The target is phototropin from green plants (Viridiplantae), possibly a single domain of it.

Target sequence: MASMTGGQQMGRGSKDALSTFKHTFVVADATKDMAIMYASAGFYEMTQYGPEDVIGKNCKFLQGPGTDTEEVARIRRAIKNGESHCGRLLNYKKDGTPFWNLLTLAPIKNEQGAVVKFIGMQVEVTQFTEGELEKAMRPNGLSTSLEHHHHHH

Starting minibinder: MTLEERIEALLEEGERLSEAIEDRDEEIAENPEALAQGDPDLREKLDNLEDAIIKHSERAIEIIAEILMDE

Folding the sequences together gives this model.
Amino acid sequence: MASMTGGQQMGRGSKDALSTFKHTFVVADATKDMAIMYASAGFYEMTQYGPEDVIGKNCKFLQGPGTDTEEVARIRRAIKNGESHCGRLLNYKKDGTPFWNLLTLAPIKNEQGAVVKFIGMQVEVTQFTEGELEKAMRPNGLSTSLEHHHHHH
Amino acid sequence: MTLEERIEALLEEGERLSEAIEDRDEEIAENPEALAQGDPDLREKLDNLEDAIIKHSERAIEIIAEILMDE
């Protein structure tokens, strides 16, 4: 019963509870440019990245050519302002496969009200509108295929 | 409700939501023309499912935050 403090209170029971979650989520350090401190097993499975690719990195590595920069800007503003955010963001798995990430992002504040962490929960959504499906697909690696711009039969 | 009870309820909700997602994916696979044509009934079902996913994610985040901030 030494001088252990709050960090020890997250001991085995709390970590075991987190490990039973099948959810895809990360915990990011708001004081270190949103460096990922923890990623759930579901996150590694969904994205195909490993811990060496994820821990210590900003989650922007999931972005790619089809990612909507306005949605990225909304996320950056929410982080800057310490606010929650929910939105759909086109992301890319390690092998380059695009997927729609339904991201729910929320701050964790300390006792002084300062934001110290964010939790980001991701759900891969497979339902696309016609335009969203075309945007997510990369035909042959040469160009983006759009219904009226570049059409394959 | 205790934290443990809330976690169990969350996981049960997650399982039901996972089943709903699988059913939706199966429905889309069986009738892809409805999605491509922008069928308003299918769009409404997709929107309702997305809203349920968001609400579930918010509840999960609250619990995860409590676990991280334990004491």
């Amino acid at each position: 019963m030494a001088s252990m403090t709050g960090g020890q209170q997250m001991g085995r029971g709390s970590k075991d509870a987190l490990s039973t979650f099948k959810h895809t989520f990360v915990v990011a350090d708001a004081t270190k440019d949103m460096a990922i401190m923890y990623a759930s097993a579901g996150f590694y499975e969904m994205t195909q990245y490993g811990p060496e690719d994820v821990i210590g990195k900003n989650c922007k590595f999931l972005q790619g050519p089809g990612t909507d920069t306005e949605e990225v800007a909304r996320i950056r503003r929410a982080i800057k302002n310490g606010e929650s955010h929910c939105g759909r963001l086109l992301n890319y798995k390690k092998d380059g496969t695009p997927f729609w990430n339904l991201l729910t992002l929320a701050p964790i504040k300390n006792e002084q009200g300062a934001v110290v962490k964010f939790i980001g929960m991701q759900v891969e959504v497979t339902q696309f509108t016609e335009g969203e499906l075309e945007k997510a697909m990369r035909p042959n690696g040469l160009s983006t295929s759009l219904e009226h711009h570049h059409h394959h039969h | 409700m205790t934290l443990e009870e809330r976690i169990e309820a969350l996981l049960e909700e997650g399982e039901r939501l996972s089943e709903a997602i699988e059913d939706r994916d199966e429905e889309i696979a069986e009738n892809p023309e409805a999605l491509a044509q922008g069928d308003p009934d299918l769009r409404e079902k997709l929107d309702n499912l997305e809203d349920a996913i968001i609400k579930h994610s918010e509840r999960a985040i609250e619990i995860i935050a409590e676990i991280l901030m334990d004491e």

All structures and changes in binding described here are computed predictions, and none has been measured.

Problem. What happens with Glu71Asn, in the loop that ends the binder?

Solution. The prediction is essentially unchanged. Glu71 has no stable partner, whereas Asn71 rests against target Gly13 and Ser14, a contact that seems to add little. The starting design remains the template, the best design so far, on which each variant is built.

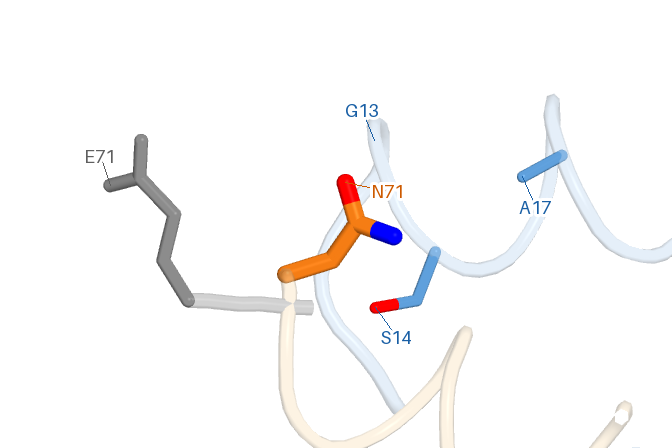
Glu71Asn, with the old binder laid onto the new pose, the old side chain gray, the new one orange and target Gly13, Ser14 and Ala17 blue. Throughout, dashed lines are the polar contacts of just the one model drawn; the text follows the consensus of the predictions, so the two can differ.

Problem. How does Ile61Met, in the binder's third helix, compare?

Solution. It comes out about level, and the template is kept. Ile61 lies on a sheet surface formed by target Thr104, Ala106, Ile119 and Met121. Methionine keeps these partners and adds Leu105, but the pose shifts and binder Leu68 leaves target Ile119. Gain and loss may cancel.

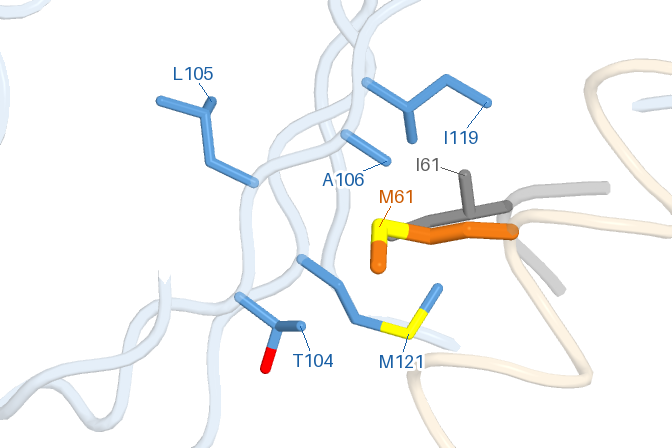
Ile61Met beside target Thr104, Leu105, Ala106, Ile119 and Met121.

Problem. Ile7Val/Asp25Ser shortens two side chains in the first helix. What is the effect?

Solution. The variant is far superior by the score and becomes the template. Val7 touches target Phe21 as isoleucine did, while the hydrogen bond from position 25 moves from target Thr126 to Gln127. Binder Ile21 and Arg24 now meet target Phe128, and binder Leu35 reaches target Glu130. The small serine may let this region settle closer, though neither substitution is tested alone.

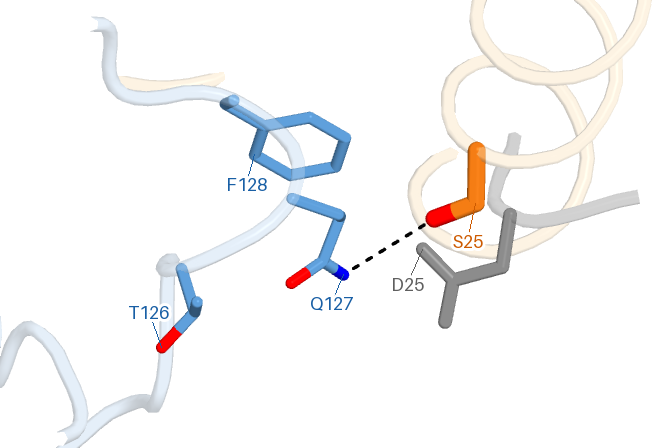
Asp25Ser with target Thr126, Gln127 and Phe128.

Problem. What does an aromatic ring in the third helix do, as in Ile61Phe?

Solution. It is computed to be strongly unfavorable. Phenylalanine retains target Thr104, Ala106, Ile119 and Met121 and adds Leu105, so lost contacts cannot be the reason. A rigid, bulky ring probably fits poorly between helix and sheet.

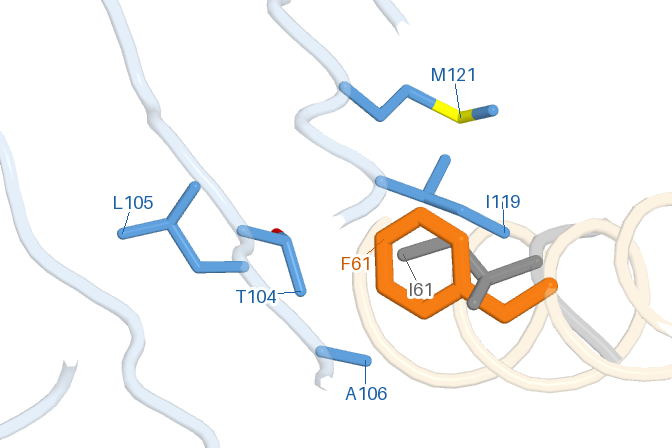
Ile61Phe against target Thr104, Leu105, Ala106, Ile119 and Met121.

Problem. Ile61Leu replaces the same residue with its isomer. How does it fare?

Solution. Leucine comes out far behind in the prediction. It trades target Ala106 for Leu105 while keeping Thr104, Ile119 and Met121. Since size is unchanged, shape is the likely cause: isoleucine branches next to the backbone and flexible methionine can adapt, whereas leucine and phenylalanine branch farther out.

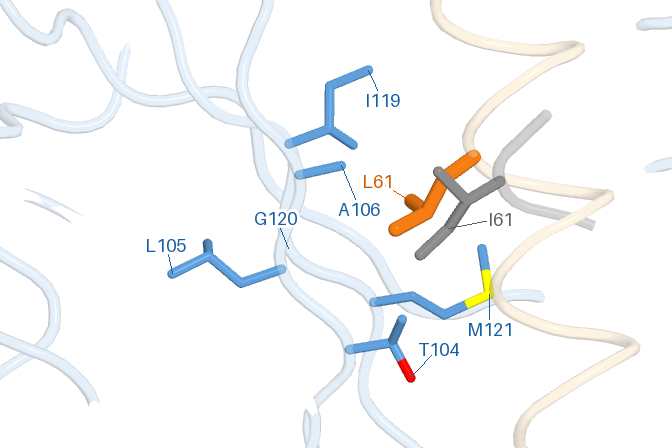
Ile61Leu among target Thr104, Leu105, Ala106, Ile119 and Met121.

Problem. What follows from Asp47Ser/Ile67Glu, toward opposite ends of the third helix?

Solution. The pair is inferior by the score. Position 47 has no lasting target contact in either form. Ile67 covers target Ala17, Leu18 and Phe21, which glutamate abandons for a hydrogen bond to Ser14, and binder Met69 loses target Ile108. The polar bond probably fails to repay the lost hydrophobic burial, although Asp47Ser may contribute.

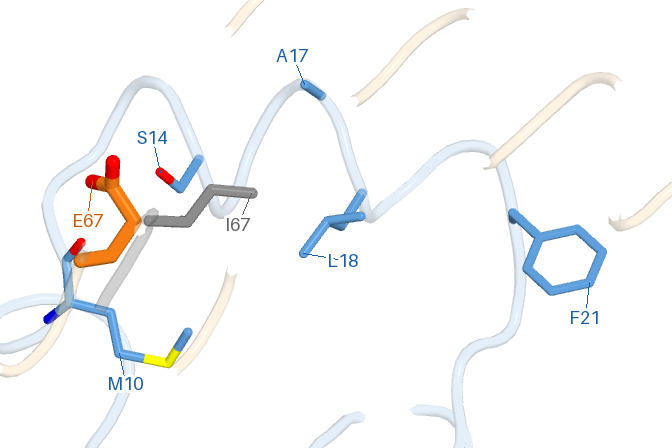
Ile67Glu near target Ser14, Ala17, Leu18 and Phe21.

Problem. Ile28Phe/Leu68Arg alters the first and third helices together. What results?

Solution. This variant is computed to be highly unfavorable. In the template, Ile28 touches target Phe128, and Leu68 sits on target Val27 and Ile119. The variant cannot be placed reliably, so its contacts are unknown. A charge on that nonpolar patch is a plausible cause, as is the larger ring at position 28.

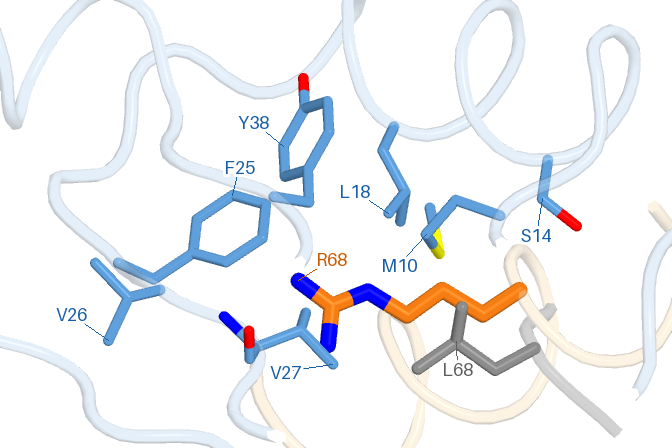
Leu68Arg, with the variant laid onto the template's pose, near target Leu18, Phe25 and Val27.

Problem. How does the binder respond to Ile21Ser/Glu50Trp, also in the first and third helices?

Solution. It falls far behind in the prediction. Glu50 forms a salt bridge with target Arg88 and touches Leu102. Tryptophan spreads over both, plus Val125 and Leu133, but cannot pair with the charge. Ser21 gives up isoleucine's contact with target Phe128, as do binder Arg24 and Leu35. Either substitution could be responsible.

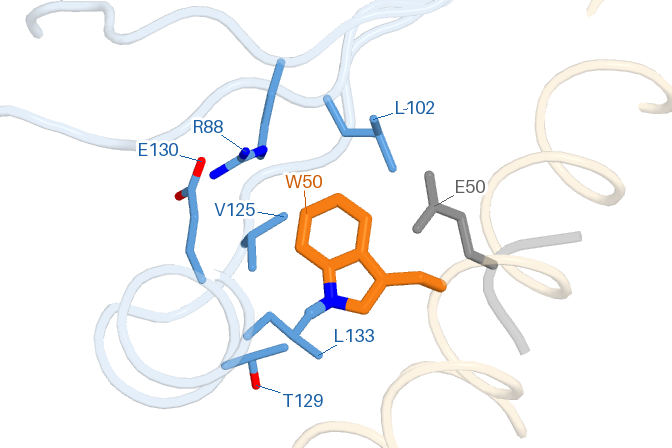
Glu50Trp with target Arg88, Leu102, Val125 and Leu133.

Problem. Ile53Phe enlarges a hydrophobic residue in the third helix. Does it help or hurt?

Solution. By the score it is greatly inferior. Both side chains contact target Leu102 and Val123, so the partners alone do not explain this. The site may lack room for a ring.

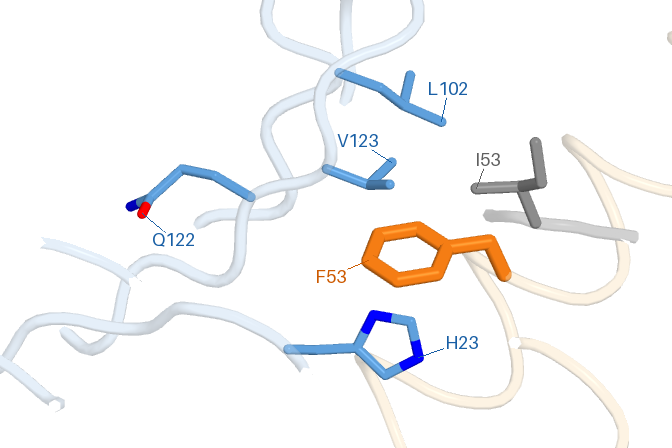
Ile53Phe beside target His23, Leu102, Gln122 and Val123.

Problem. What comes of Leu35Lys/Ala60Asn, which puts polar groups in the second and third helices?

Solution. The computed effect is very unfavorable. Lys35 keeps leucine's contact with target Phe128 but not Glu130, and Asn60 lies on target Met121 as alanine did. Binder Arg24 and Ile28 lose target Phe128, while binder His56 and Leu68 gain packing with target His23 and Ile108, respectively. Pressing an amide against methionine may be costly, but the two effects cannot be separated.

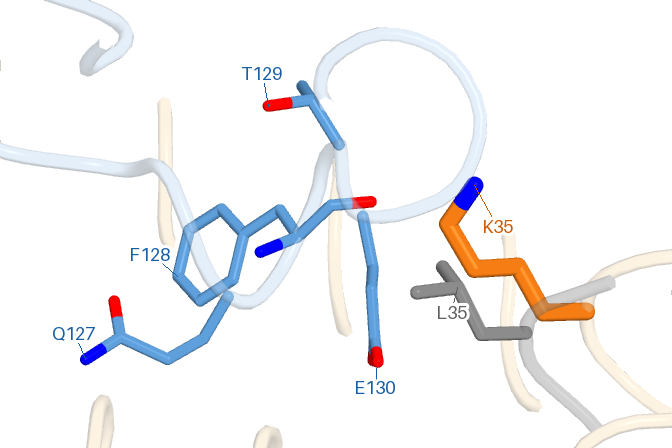
Leu35Lys near target Gln127, Phe128, Thr129 and Glu130.

Problem. Where does Leu10Tyr, in the first helix, stand against the template?

Solution. The prediction puts it far behind. Leu10 touches target Phe21 and His23, whereas tyrosine keeps only Phe21. Its long, flat side chain seems less able to settle between them.

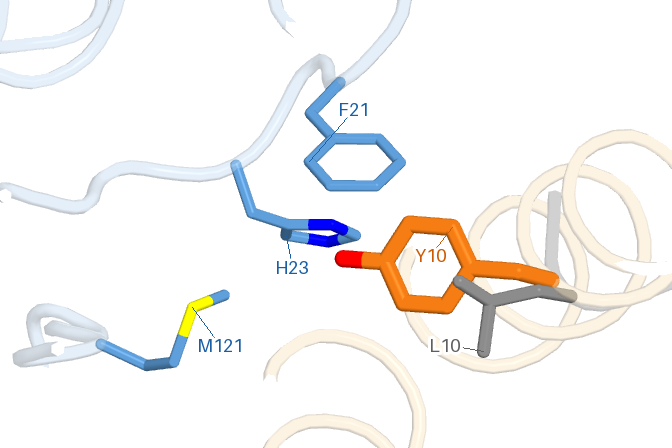
Leu10Tyr with target Phe21, His23 and Met121.

Problem. Ser25Glu returns an acid to this first-helix position. What changes?

Solution. The score hardly moves, and serine stays. Glutamate exchanges the hydrogen bond to target Gln127 for packing against Gln127 and Phe128. Negative charge appears tolerable here, which argues against charge removal alone explaining the gain from Ile7Val/Asp25Ser.

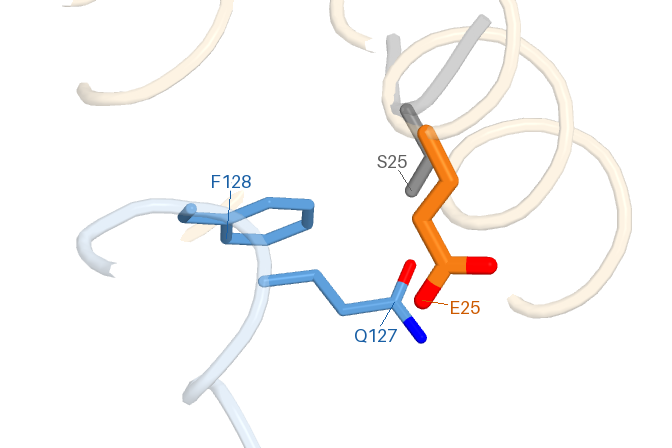
Ser25Glu beside target Gln127 and Phe128.

Problem. What is the result of trimming two first-helix residues with Leu11Val/Ile28Ala?

Solution. The variant is much inferior by the score. Leu11 contacts target Phe21, but valine only grazes Thr20. Ala28 loses isoleucine's contact with target Phe128, and binder Arg24 loses it too, although binder His56 gains packing with target His23. Reduced hydrophobic coverage is a reasonable explanation, with each substitution's share unknown.

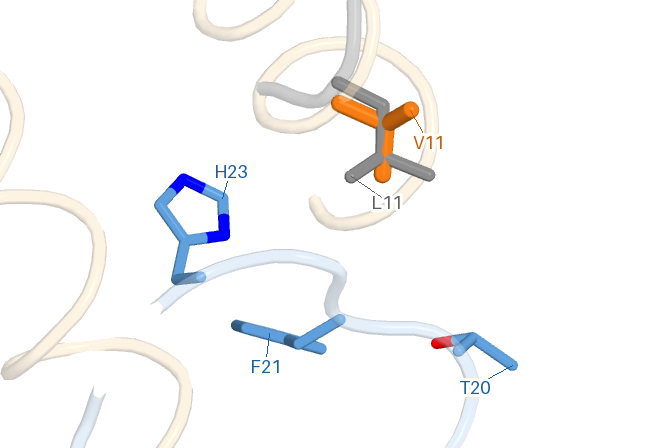
Leu11Val near target Thr20, Phe21 and His23.

Problem. How does the isomer swap Ile54Leu, in the third helix, turn out?

Solution. It is computed to be about neutral and is not adopted. Either residue lies against target Cys86 and Leu102. This site appears less sensitive to branching than binder position 61.

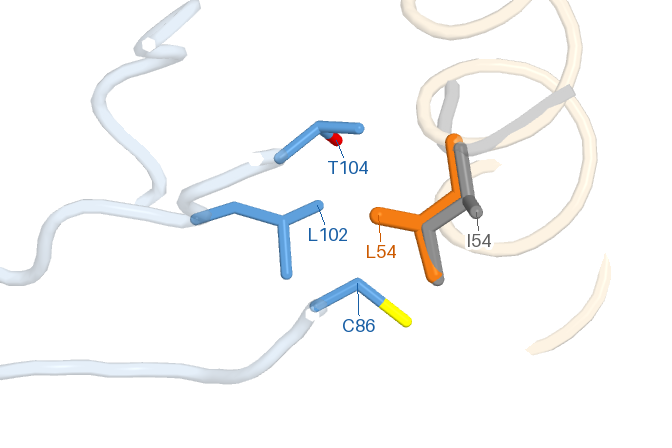
Ile54Leu with target Cys86, Leu102 and Thr104.

Problem. What does Leu35Pro/Met69Val, in the second and third helices, do?

Solution. It comes out behind in the prediction. Position 35 loses target Phe128 and Glu130, position 69 loses target Ile108, and the pose shifts. Both new side chains have less reach, and proline may also disturb its helix, so the cost could arise at either site.

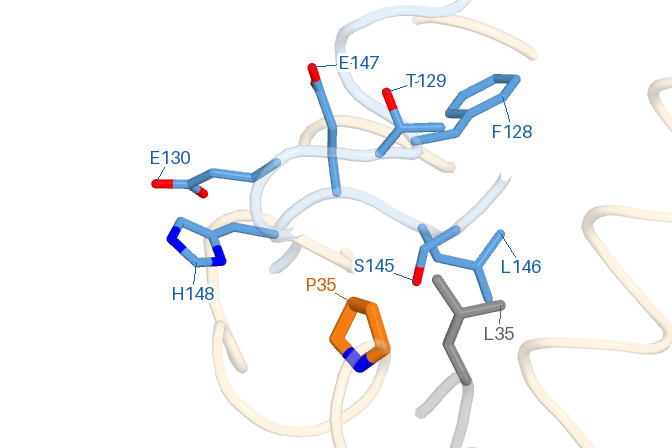
Leu35Pro with target Phe128, Thr129 and Glu130.

Problem. Ser25Phe places a ring on the first helix. How is it ranked?

Solution. It is inferior by the score. Packing against target Gln127 and Phe128 replaces the hydrogen bond to Gln127. The binder shifts, its Arg24 leaving target Phe128 and its Leu35 leaving target Glu130, while its Glu71 meets target Ser14. Glutamate loses the same hydrogen bond without penalty, so the ring's bulk is the likelier cause.

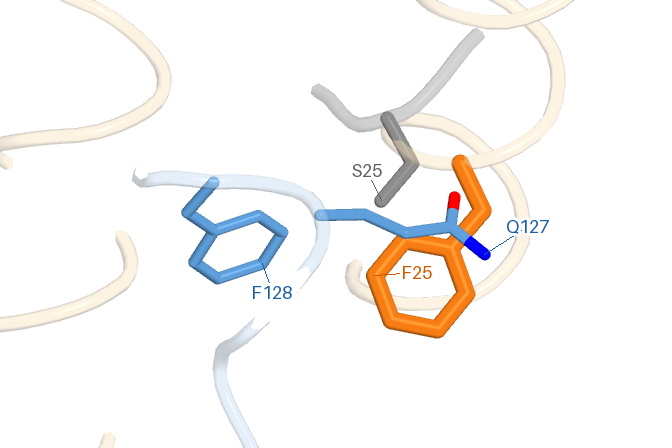
Ser25Phe beside target Gln127 and Phe128.

Problem. What is predicted for Leu11Pro, within the first helix?

Solution. The substitution is computed to be unfavorable. Proline loses leucine's contact with target Phe21 and finds no other steady partner. Elsewhere, binder Ala60 meets target His23, and binder Glu71 hydrogen-bonds to target Ser14. Proline probably strains the helix while offering the target nothing in return.

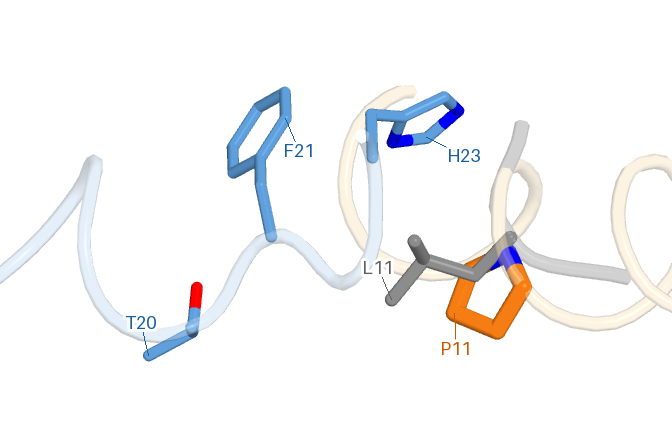
Leu11Pro near target Thr20, Phe21 and His23.

Problem. What is predicted for Leu11Asn, an amide at the same position?

Solution. It comes out ahead in the prediction and becomes the template. Asparagine gives up target Phe21 but hydrogen-bonds to the backbone of target Thr20 and Lys22, and also rests against Lys22. Binder Val7 gains target Thr20, and binder Leu68 gains target Ile108. Meanwhile binder Leu10 loses target Phe21, and binder Arg24 and Leu35 lose target Phe128. The backbone bonds, which valine and proline side chains cannot make, plausibly outweigh these losses.

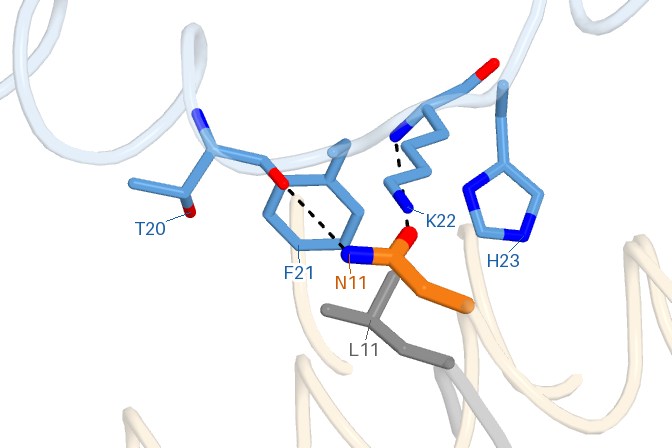
Leu11Asn with target Thr20, Phe21, Lys22 and His23.

Problem. Ile21Lys adds a positive charge to the first helix. How does it compare?

Solution. The two designs are about even by the score, so the template stands. Ile21 only brushes target Val123 and Glu124, whereas lysine lies along target Val123 and Phe128 and hydrogen-bonds to the Glu124 backbone. Binder Leu10 picks up target Phe21 and His23, and binder Arg24 regains target Phe128. The contacts do not explain why no gain follows.

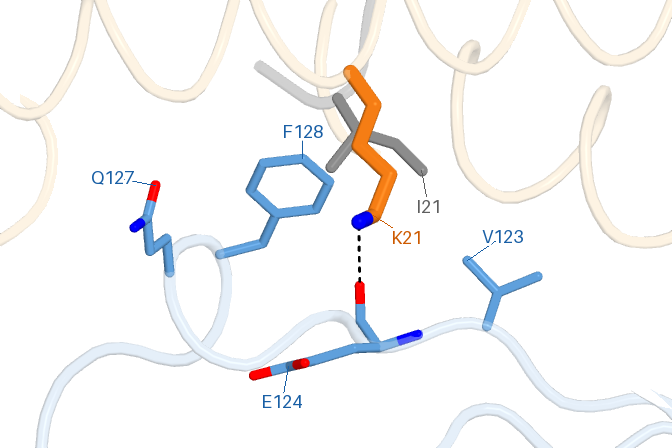
Ile21Lys beside target Val123, Glu124, Gln127 and Phe128.

The best design overall carries Ile7Val/Leu11Asn/Asp25Ser. It is far superior to the start by the score, and its interface is predicted with confidence.

Final sequence: MTLEERVEALNEEGERLSEAIEDRSEEIAENPEALAQGDPDLREKLDNLEDAIIKHSERAIEIIAEILMDE

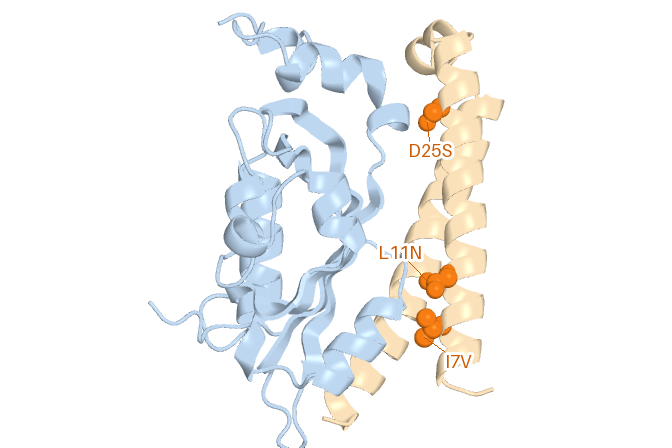
The whole final complex, with the target pale blue, the binder pale orange and the side chains that differ from the start as orange spheres.

The predictions favor a binder whose third helix lays aliphatic side chains across the target's sheet: Ile53 on target Leu102 and Val123, Ala60 on Met121, Ile61 on Thr104, Ala106, Ile119 and Met121, and Leu68 on Val27, Ile108 and Ile119. Binder Ile64 and Ile67 cover target Leu18 and Phe21. Among the polar contacts, binder Glu50 pairs with target Arg88, and binder His56 hydrogen-bonds to target His23. Binder position 61 suits isoleucine or methionine, and position 54 accepts isoleucine or leucine. On the first helix, the predictions favor asparagine at 11 to bond with the target backbone, and valine at 7 together with serine or glutamate at 25, next to target Gln127.

They disfavor the aromatic residues tried at binder positions 10, 25, 53 and 61, leucine at 61 and proline at 11. Less certainly, because the evidence comes from paired substitutions, they discourage charges at 67 and 68, an amide at 60, tryptophan at 50, and replacing the aliphatic residues at 28 and 35. On this surface, the shape and chemistry of a side chain appear to matter more than how much of the target it touches.